Scientist: The target is a dTTP/UTP pyrophosphatase from Anaerobiospirillum, with this sequence: MTASELILASSSPRRRDFLNKMGVSFTIMKPDTDETVLVGEEPYEYVMRMAHEKAMAIAEFHPDDVVLAADTVVVIGDVILGKPTDREDAKRILRLLSGRTHEVLTAVSVVCEREQKVRELMVNTRVTFAPLSEELIDTYVASGECDDKSGAYAVQGVGSMFIEKVEGSVSSVVGLPICQVRQILAEFGIQPHPVDASQWA

The binder is a nanobody, which starts as: DVQLVESGGGLVQAGGSLRLSCAASGFTFILYIMYWGRQAPGKGREWVSGIYLAINPTAYASSVKGRFTISRDNAKNTLYLQMNNLKPEDTALYYCAKKDYGPNPQFYWGQGTQVTVSS

A model of the two together, with the target as the first chain:
């Protein structure tokens, strides 16, 4: 085999969209991993391990391919905030984030088993919310945008109206730090071919 | 076949040091998170330390932080545990492990090396 293929080990539409915009060829395979936090594991350790395990869950069965995986967590006060369990939980999460700065940690793992090569990194981005009224929280939660989002908000959607400041990588908050990903993929011989945005339809 | 062979255990006085080694074969060592665990007499197995693959990739059980240091030599397919300031409660059979990935992760454990810390 003279050329490796890129596999995105993620079901995230946002991560798929980023790779499409970079103009790289890839296929998608959903990893199936145990996402339990280990006793005593810090958030940055957890997110790094999750990205690695998601990549390896695919790479073990596709040793000739380059596998890219990522994991994203929202952290406030050393607590990992997951997806809301229901809309009341979404309101609880938004109240917790209101008027405070939280961290979004995205880890990336890129693995090729044939080359015995792994490259990993973590990007920490600080996101500051304006104070949120109960009325605003209720209206946003009713829209349903938060239902499947860690931290109960989407940075690229209506939830952007909560955000006063982002210190770090915007693409990392969305789900994939594409500046760093581009550089890592180049190490595996995968070059971006960005397309003219006017031709995206 | 996967093989993990631990060595370097022995008898040591409290306050002493030991360095454990684990020779690994049968898998692509550099691609796997590696672990040390231990089992004291009459107790269950507990994790001691893990070494991840990224720039700052080590984690420790609270009982050993600051005293134990995990490291790896990928060229030699060897995992290490440097144990300093040993205490009698560190007496245990020490195991090297690798984790198989997937929804039901399985640990493959070596046979272990005995560490005995006398007071």
């Amino acid at each position: 085999m003279t050329a490796s293929e890129l596999i995105l080990a993620s079901s995230s539409p946002r991560r798929r969209d980023f790779l499409n915009k970079m103009g790289v060829s890839f296929t998608i395979m959903k990893p199936d991993t145990d996402e339990t936090v280990l006793v005593g594991e810090e958030p940055y350790e957890y997110v790094m391990r999750m990205a690695h395990e998601k990549a390896m869950a695919i790479a073990e069965f596709h040793p000739d391919d380059v596998v890219l995986a990522a994991d994203t967590v929202v952290v406030i006060g050393d607590v990992i905030l997951g997806k809301p369990t229901d809309r009341e939980d979404a309101k609880r999460i938004l109240r917790l984030l209101s008027g405070r700065t939280h961290e979004v940690l995205t880890a990336v793992s890129v693995v090729c088993e044939r080359e015995q090569k792994v490259r990993e990194l973590m990007v920490n981005t600080r996101v500051t919310f304006a104070p949120l009224s109960e009325e605003l929280i209720d209206t946003y939660v009713a829209s349903g945008e938060c239902d499947d989002k860690s931290g109960a908000y989407a940075v690229q959607g209506v939830g952007s109206m909560f955000i006063e400041k982002v210190e770090g990588s915007v693409s990392s908050v969305v789900g994939l730090p594409i500046c760093q990903v581009r550089q890592i993929l180049a190490e595996f011989g995968i070059q971006p071919h960005p397309v003219d945005a006017s031709q995206w339809a | 076949d996967v093989q993990l062979v631990e060595s370097g255990g022995g008898l040591v006085q409290a306050g002493g040091s030991l360095r454990l080694s684990c020779a690994a074969s049968g898998f692509t060592f550099i691609l796997y998170i590696m672990y040390w665990g231990r089992q004291a007499p009459g107790k269950g197995r507990e994790w001691v330390s893990g070494i991840y693959l990224a720039i700052n990739p080590t984690a420790y059980a609270s009982s050993v932080k600051g005293r134990f240091t995990i490291s790896r030599d990928n060229a030699k397919n060897t995992l290490y545990l440097q144990m300093n300031n040993l205490k009698p409660e560190d007496t245990a059979l020490y195991y090297c492990a690798k984790k198989d990935y997937g929804p039901n992760p399985q640990f493959y454990w070596g046979q272990g090396t005995q560490v005995t810390v006398s007071s």

Where does it sit?

Colleague: On a largely helical surface, where target Met56 and His52 lie among the charged Arg49, Glu53 and Glu60, beside a strand carrying Gln116 and Val118. Numbering is sequential along each chain, without an antibody scheme. Every structure and outcome here is computed, and none is measured.

Scientist: With the starting nanobody as the reference, what does Tyr52→Thr + Tyr101→Trp do?

Colleague: Binder Tyr52, in CDR2, hydrogen-bonds to target Glu41 and rests against Arg49. Tyr101, in CDR3, covers target Glu53, Met56 and Glu60. The predicted effect is strongly negative. No reliable binding arrangement emerges; threonine may be too short, or tryptophan too bulky.

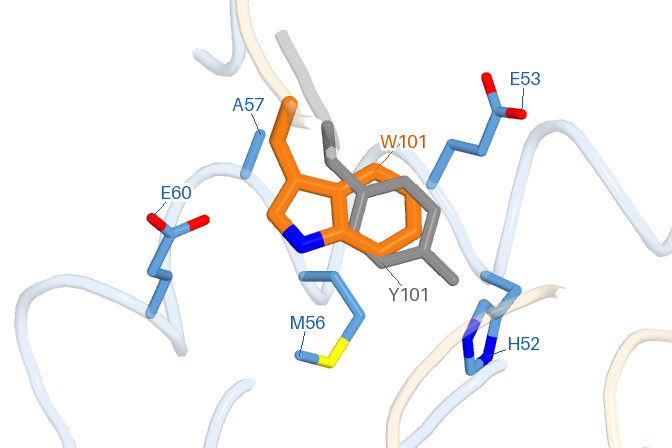
Tyr101→Trp, with the old side chain gray, the new one orange and target residues, including Glu53, Met56 and Glu60, blue. The close-ups each come from a single predicted structure, whose polar contacts are dashed; the discussion ignores those that don't recur across predictions.

Scientist: What about Leu53→Tyr + Tyr101→Asn?

Colleague: Besides that same tyrosine, this replaces a CDR2 leucine touching target His52 and Val118. The predicted effect is very negative, leaving no dependable pose. Tyrosine might crowd the leucine's space, while asparagine offers the helix less surface.

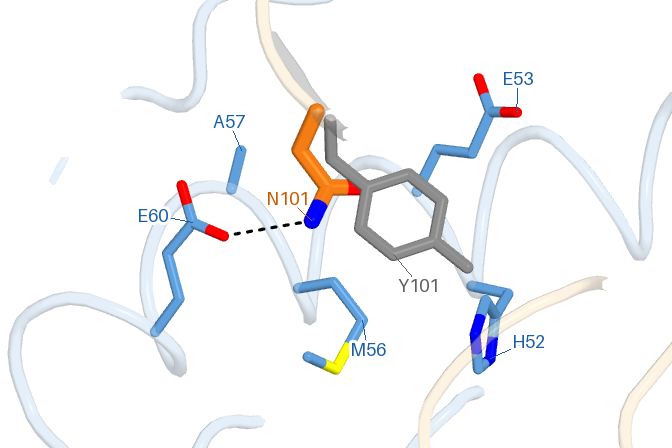
Tyr101→Asn beside target Glu53, Met56 and Glu60.

Scientist: And Thr58→Ser + Pro103→Ile?

Colleague: Thr58 in CDR2 grazes target Glu45, and Pro103 in CDR3 meets target Asp32. The predicted effect is neutral, so the reference stays. Ser58 remains peripheral and Ile103 reaches target Phe61 instead, perhaps an even trade.

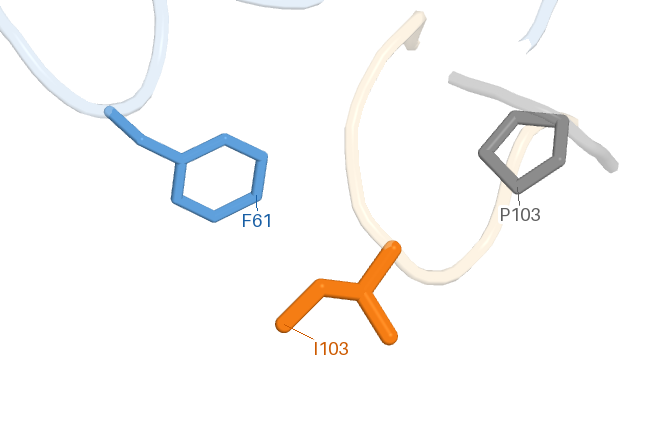
Pro103→Ile near target Phe61, with the old binder laid onto the new pose.

Scientist: How does Leu31→Gly + Leu53→Ile fare?

Colleague: Leu31 in CDR1 nestles among target Met56, Glu113, Gln116 and Val118, its backbone hydrogen-bonding to His52. Binder Leu53 shares His52 and Val118. The prediction is strongly negative, with no convincing complex. Glycine probably empties that patch, though isoleucine's different branching could also hurt.

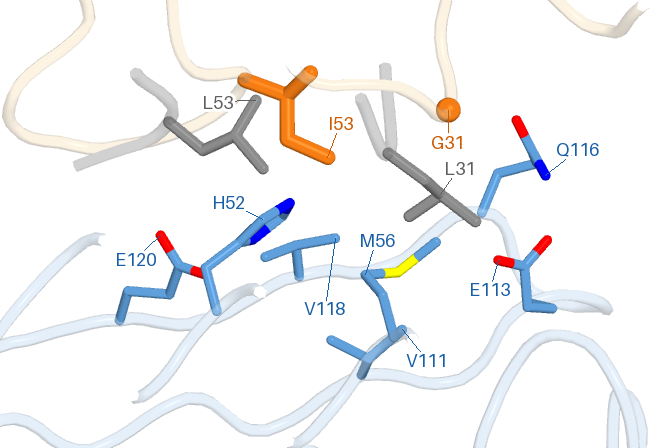
Leu31→Gly + Leu53→Ile around target His52, Met56 and Val118.

Scientist: Take Lys99→Gly + Tyr101→Leu.

Colleague: Lys99 in CDR3 forms a salt bridge with target Glu53, which Tyr101 also touches, but sits near the like-charged target Arg49. A large negative effect is predicted, and the pose becomes uncertain. Losing both bridge and ring plausibly loosens CDR3's hold.

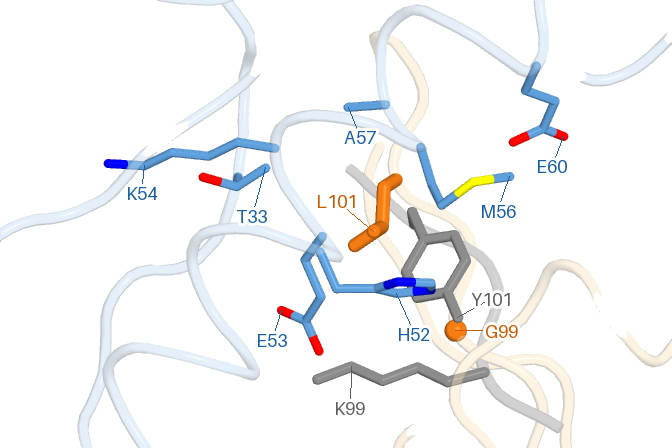
Lys99→Gly + Tyr101→Leu facing target Glu53, Met56 and Glu60.

Scientist: What of Tyr32→His + Leu53→Pro + Gly102→Ser?

Colleague: Tyr32 in CDR1 lies against target Met56 and hydrogen-bonds to Glu60. Leu53 meets target His52 and Val118, while Gly102 in CDR3 brushes target Asp32 and Thr33. The predicted effect is positive, and this mutant becomes the reference. His32 keeps Met56 but loses the hydrogen bond, Pro53 keeps both partners, and Ser102 reaches target Phe61. Binder Thr28 also gains a hydrogen bond to target Glu113. Proline may stiffen CDR2 while serine extends the interface, but their contributions cannot be separated.

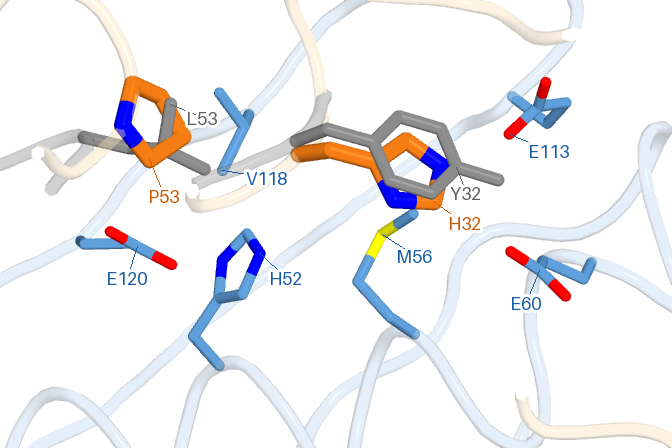
Tyr32→His + Leu53→Pro near target His52, Met56, Glu60 and Val118.

Scientist: From there, His32→Tyr + Lys99→Arg + Tyr101→His?

Colleague: His32 touches target Met56, Lys99 pairs with Glu53, and Tyr101 spans Glu53, Met56, Ala57 and Glu60. The predicted effect is negative. Tyr32 and His101 both hydrogen-bond to target Glu60, and Arg99 bridges Asp34 and Glu53, but His101 leaves Glu53. The added polar bonds may not repay the lost packing and the cost of shedding water.

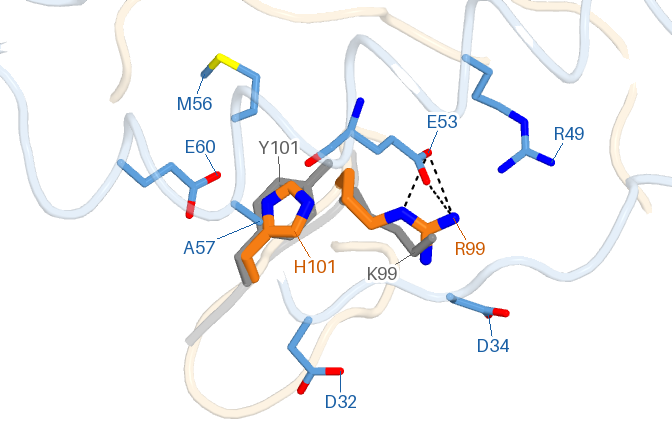
Lys99→Arg + Tyr101→His with target Asp34, Glu53 and Glu60.

Scientist: And Thr58→Ile + Lys99→Gln + Tyr101→His?

Colleague: Thr58 skims target Glu45, and the other two converge on Glu53. This is predicted to be neutral and is not kept. Ile58 stays marginal, Gln99 touches Glu53 without a salt bridge, and His101 hydrogen-bonds to it. Those bonds, and relief from repulsion by target Arg49, may offset the lost bridge.

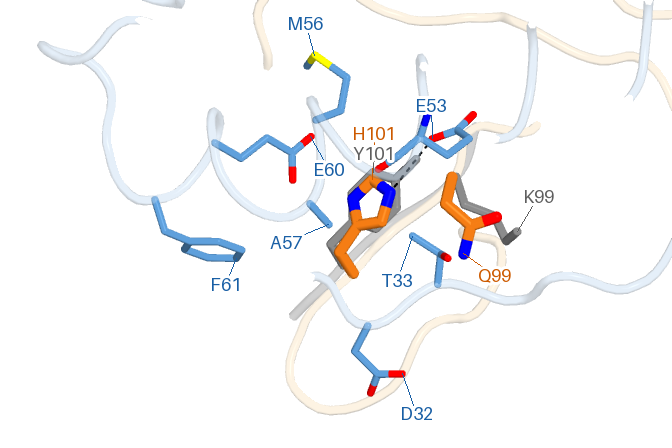
Lys99→Gln + Tyr101→His beside target Glu53, Met56 and Ala57.

Scientist: What happens with Thr28→Lys + Ile33→Thr + Ser102→Ile?

Colleague: In CDR1, Thr28 bonds to target Glu113 and touches Gln116, while Ile33 leans on Arg49 and His52. Ser102 meets target Phe61. The predicted effect is sharply negative. Without a trustworthy pose the cause is unclear, though threonine would give up some of Ile33's nonpolar surface.

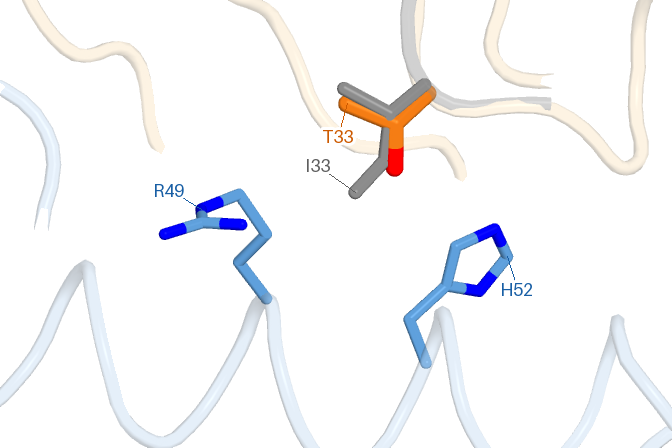
Ile33→Thr against target Arg49 and His52.

Scientist: Consider Thr28→Leu + Pro57→Glu.

Colleague: Thr28 has that bond to target Glu113, and Pro57 in CDR2 just reaches target Met48. The prediction is negative. Leu28 contacts Glu113 and Gln116 without the hydrogen bond, and Glu57 only grazes target Tyr44. The missing hydroxyl or a looser CDR2 could be responsible.

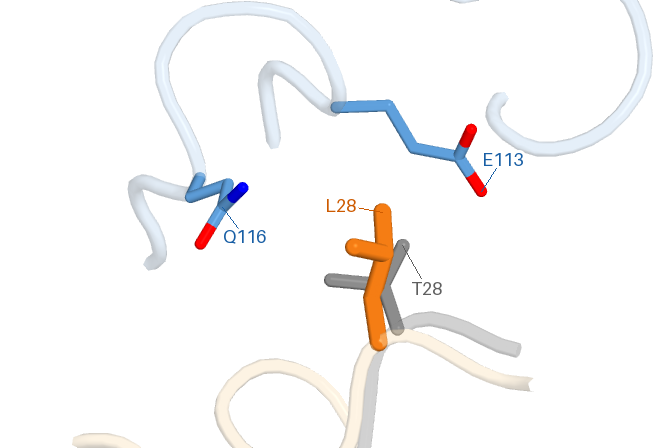
Thr28→Leu next to target Glu113 and Gln116.

Scientist: How about Leu31→Tyr + Ile33→Thr?

Colleague: Leu31 is now surrounded by target Met56, Val111, Glu113, Gln116, Lys117 and Val118, and Ile33 still meets Arg49 and His52. A strongly negative effect is predicted, with no reliable placement. Since a mutant with Gly31 also fares badly, that hollow may suit a medium-sized side chain, but Thr33 is equally suspect.

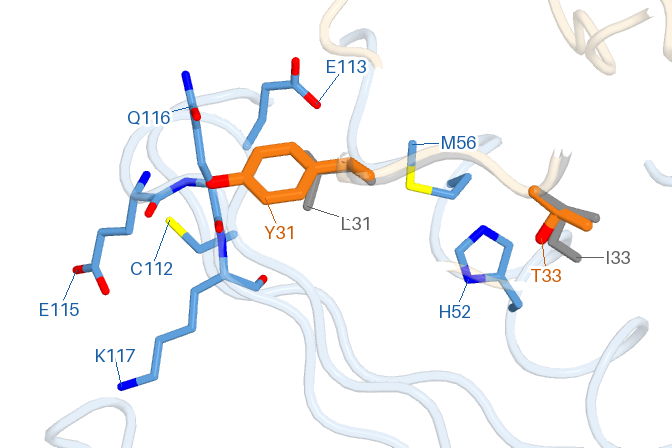
Leu31→Tyr + Ile33→Thr laid onto the earlier design's pose, near target His52, Met56 and Gln116.

Scientist: And Thr28→Arg + Tyr52→Lys + Pro105→Leu?

Colleague: Thr28 bonds to target Glu113. Tyr52 now hydrogen-bonds to the backbone of target Glu45 and lies on Met48 and Arg49, while Pro105 in CDR3 touches target Asp32 and Thr33. The predicted effect is heavily negative, and the pose is unresolved. One possibility is repulsion between Lys52 and target Arg49.

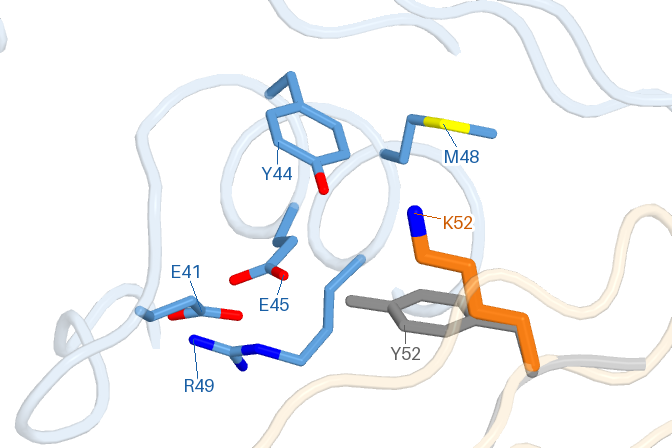
Tyr52→Lys laid onto the earlier design's pose, near target Glu45, Met48 and Arg49.

Scientist: What does His32→Tyr + Tyr52→Phe do?

Colleague: His32 touches only target Met56, and Tyr52 has its ring on Met48 and Arg49 and its bond to Glu45. The predicted effect is strongly positive, making this the reference. Tyr32 regains its hydrogen bond to target Glu60. Phe52 loses the Glu45 bond, keeps the ring contacts and adds target Glu120. Dropping the hydroxyl may let the ring settle better, although either mutation could contribute.

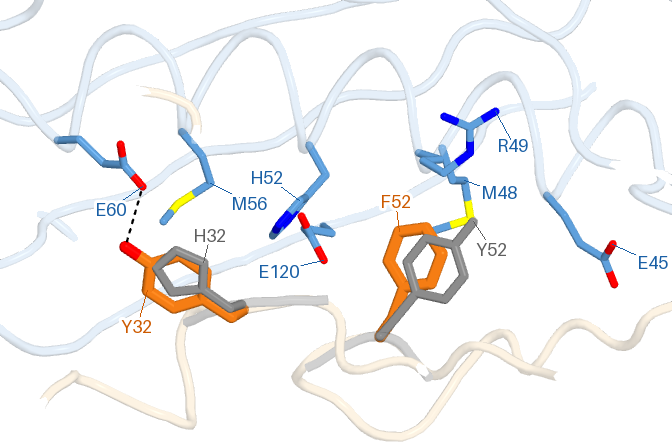
His32→Tyr + Tyr52→Phe among target Met48, Arg49, Glu60 and Glu120.

Scientist: Then Phe52→Tyr + Thr58→Ser + Pro103→Ile?

Colleague: Phe52 contacts target Met48, Arg49 and Glu120, while Thr58 and Pro103 only brush Glu45 and Phe61, respectively. The predicted effect is negative. Tyr52 bonds to the target backbone at Glu45 and Arg49 but loses Glu120; Ser58 stays marginal, and Ile103 has no lasting partner. Those two mutations are neutral together in the starting design, which suggests the tyrosine hydroxyl is the liability.

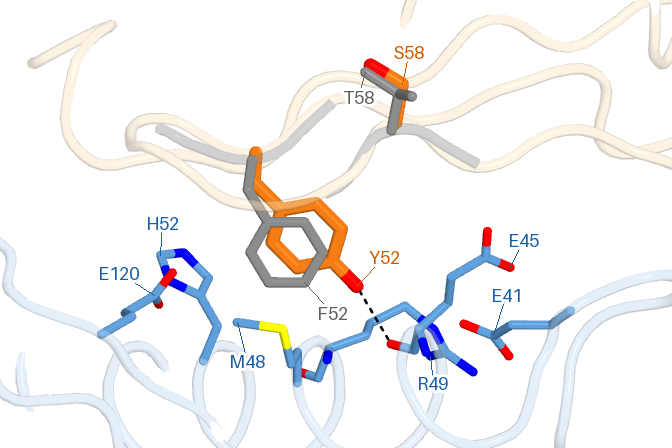
Phe52→Tyr + Thr58→Ser near target Glu45, Arg49 and Glu120.

Scientist: What about Tyr101→His + Pro105→Gly?

Colleague: Tyr101 lies along the target helix from Glu53 to Glu60, and Pro105 now skims target Asp32 and Thr33. Here the prediction is negative. His101 keeps the same neighbours, Gly105 has no stable contact, and binder Ser102 loses target Phe61. A smaller ring or a floppier loop may weaken CDR3's fit.

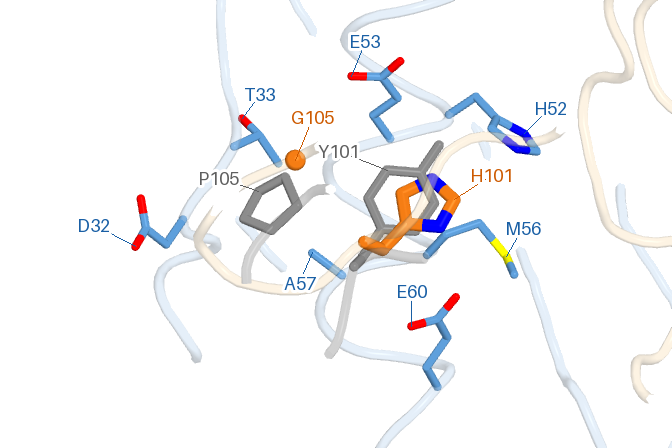
Tyr101→His + Pro105→Gly with target Asp32, Thr33, Met56 and Glu60.

Scientist: And Ala54→Val + Pro105→Gly?

Colleague: Ala54 in CDR2 has no persistent target partner, and Pro105 only those faint ones. The predicted effect is strongly negative. Neither new residue holds a contact, so their own contacts do not explain it. Binder Phe52 loses target Glu120 and framework Trp47 loses target Val39, hinting at an indirect shift.

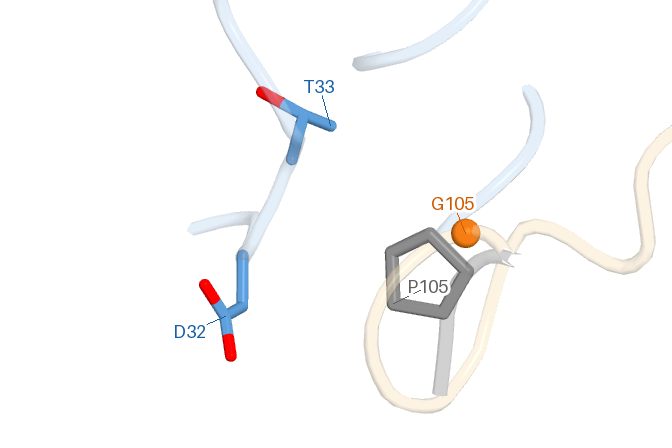
Pro105→Gly near target Asp32 and Thr33.

Scientist: How does Phe52→Tyr + Pro57→Leu + Ser102→Ala fare?

Colleague: Phe52 sits against target Met48, Arg49 and Glu120, and Pro57 against Tyr44 and Met48. Ser102 touches target Phe61 and has a backbone hydrogen bond with Glu60. A large negative effect is predicted. Tyr52 again trades Glu120 for backbone bonds, while Leu57 adds target Glu45 and Ala102 keeps its partners. The hydroxyl may again be costly, perhaps compounded by losing proline's rigidity.

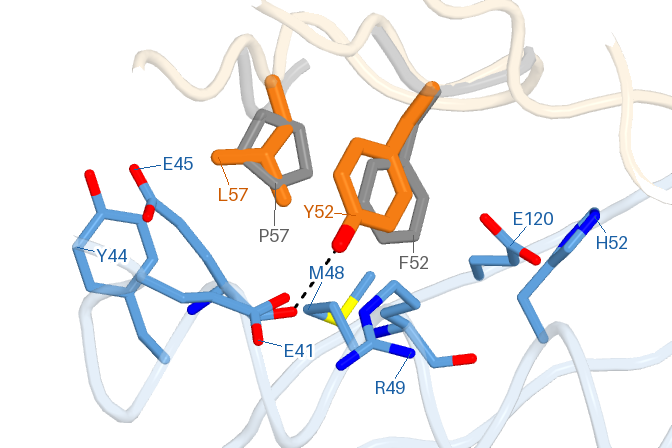
Phe52→Tyr + Pro57→Leu beside target Tyr44, Glu45, Met48 and Arg49.

Scientist: And Phe52→Tyr + Lys99→Arg + Tyr101→Phe?

Colleague: Phe52 has those same partners, Lys99 bridges to target Glu53, and Tyr101 covers the helix around Met56. The predicted effect is very negative, with no credible pose to inspect. Each swap is conservative, but together they may disturb both CDR2 and CDR3.

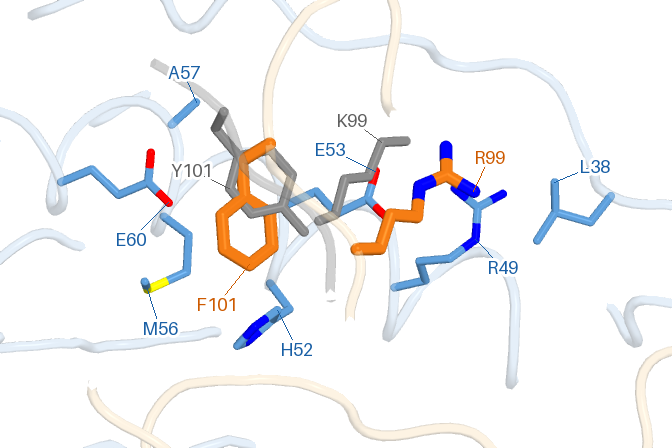
Lys99→Arg + Tyr101→Phe facing target Arg49, Glu53, Met56 and Glu60.

Scientist: Which design is best overall?

Colleague: The one carrying Tyr52→Phe + Leu53→Pro + Gly102→Ser, with Tyr32 restored. Its predicted effect relative to the start is strongly positive, and its interface is modelled with confidence. Its sequence is: DVQLVESGGGLVQAGGSLRLSCAASGFTFILYIMYWGRQAPGKGREWVSGIFPAINPTAYASSVKGRFTISRDNAKNTLYLQMNNLKPEDTALYYCAKKDYSPNPQFYWGQGTQVTVSS

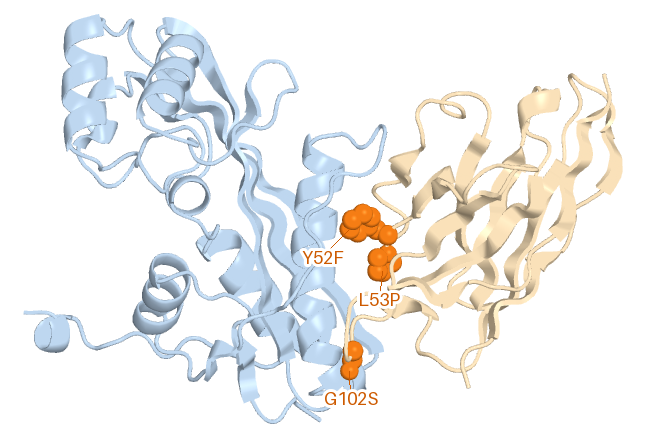
The final complex, with the target pale blue, the binder pale orange and side chains that differ from the start as orange spheres.

Scientist: So what does this target want from a binder?

Colleague: The predictions favor close nonpolar packing edged with polar bonds, although no mutation appears alone, so individual roles are inferred. They favor binder Leu31 between target Met56 and the strand, Ile33 against target Arg49 and His52, and a compact Pro53 by target Val118. Binder position 52 appears to prefer an aromatic ring without a hydroxyl, while Tyr32 and Tyr101 cover target Met56 and Glu60. Around these, binder Thr28 bonds to target Glu113, a small Ser102 meets Phe61, and Lys99 pairs with Glu53, though that bridge seems replaceable.

They disfavor mutants that greatly resize Leu31, make Ile33 polar, put a positive charge at binder position 52, or combine a bulkier 54 with glycine at 105. Extra hydrogen bonds and salt bridges do not by themselves improve predicted binding; the fit of the loops seems to matter more.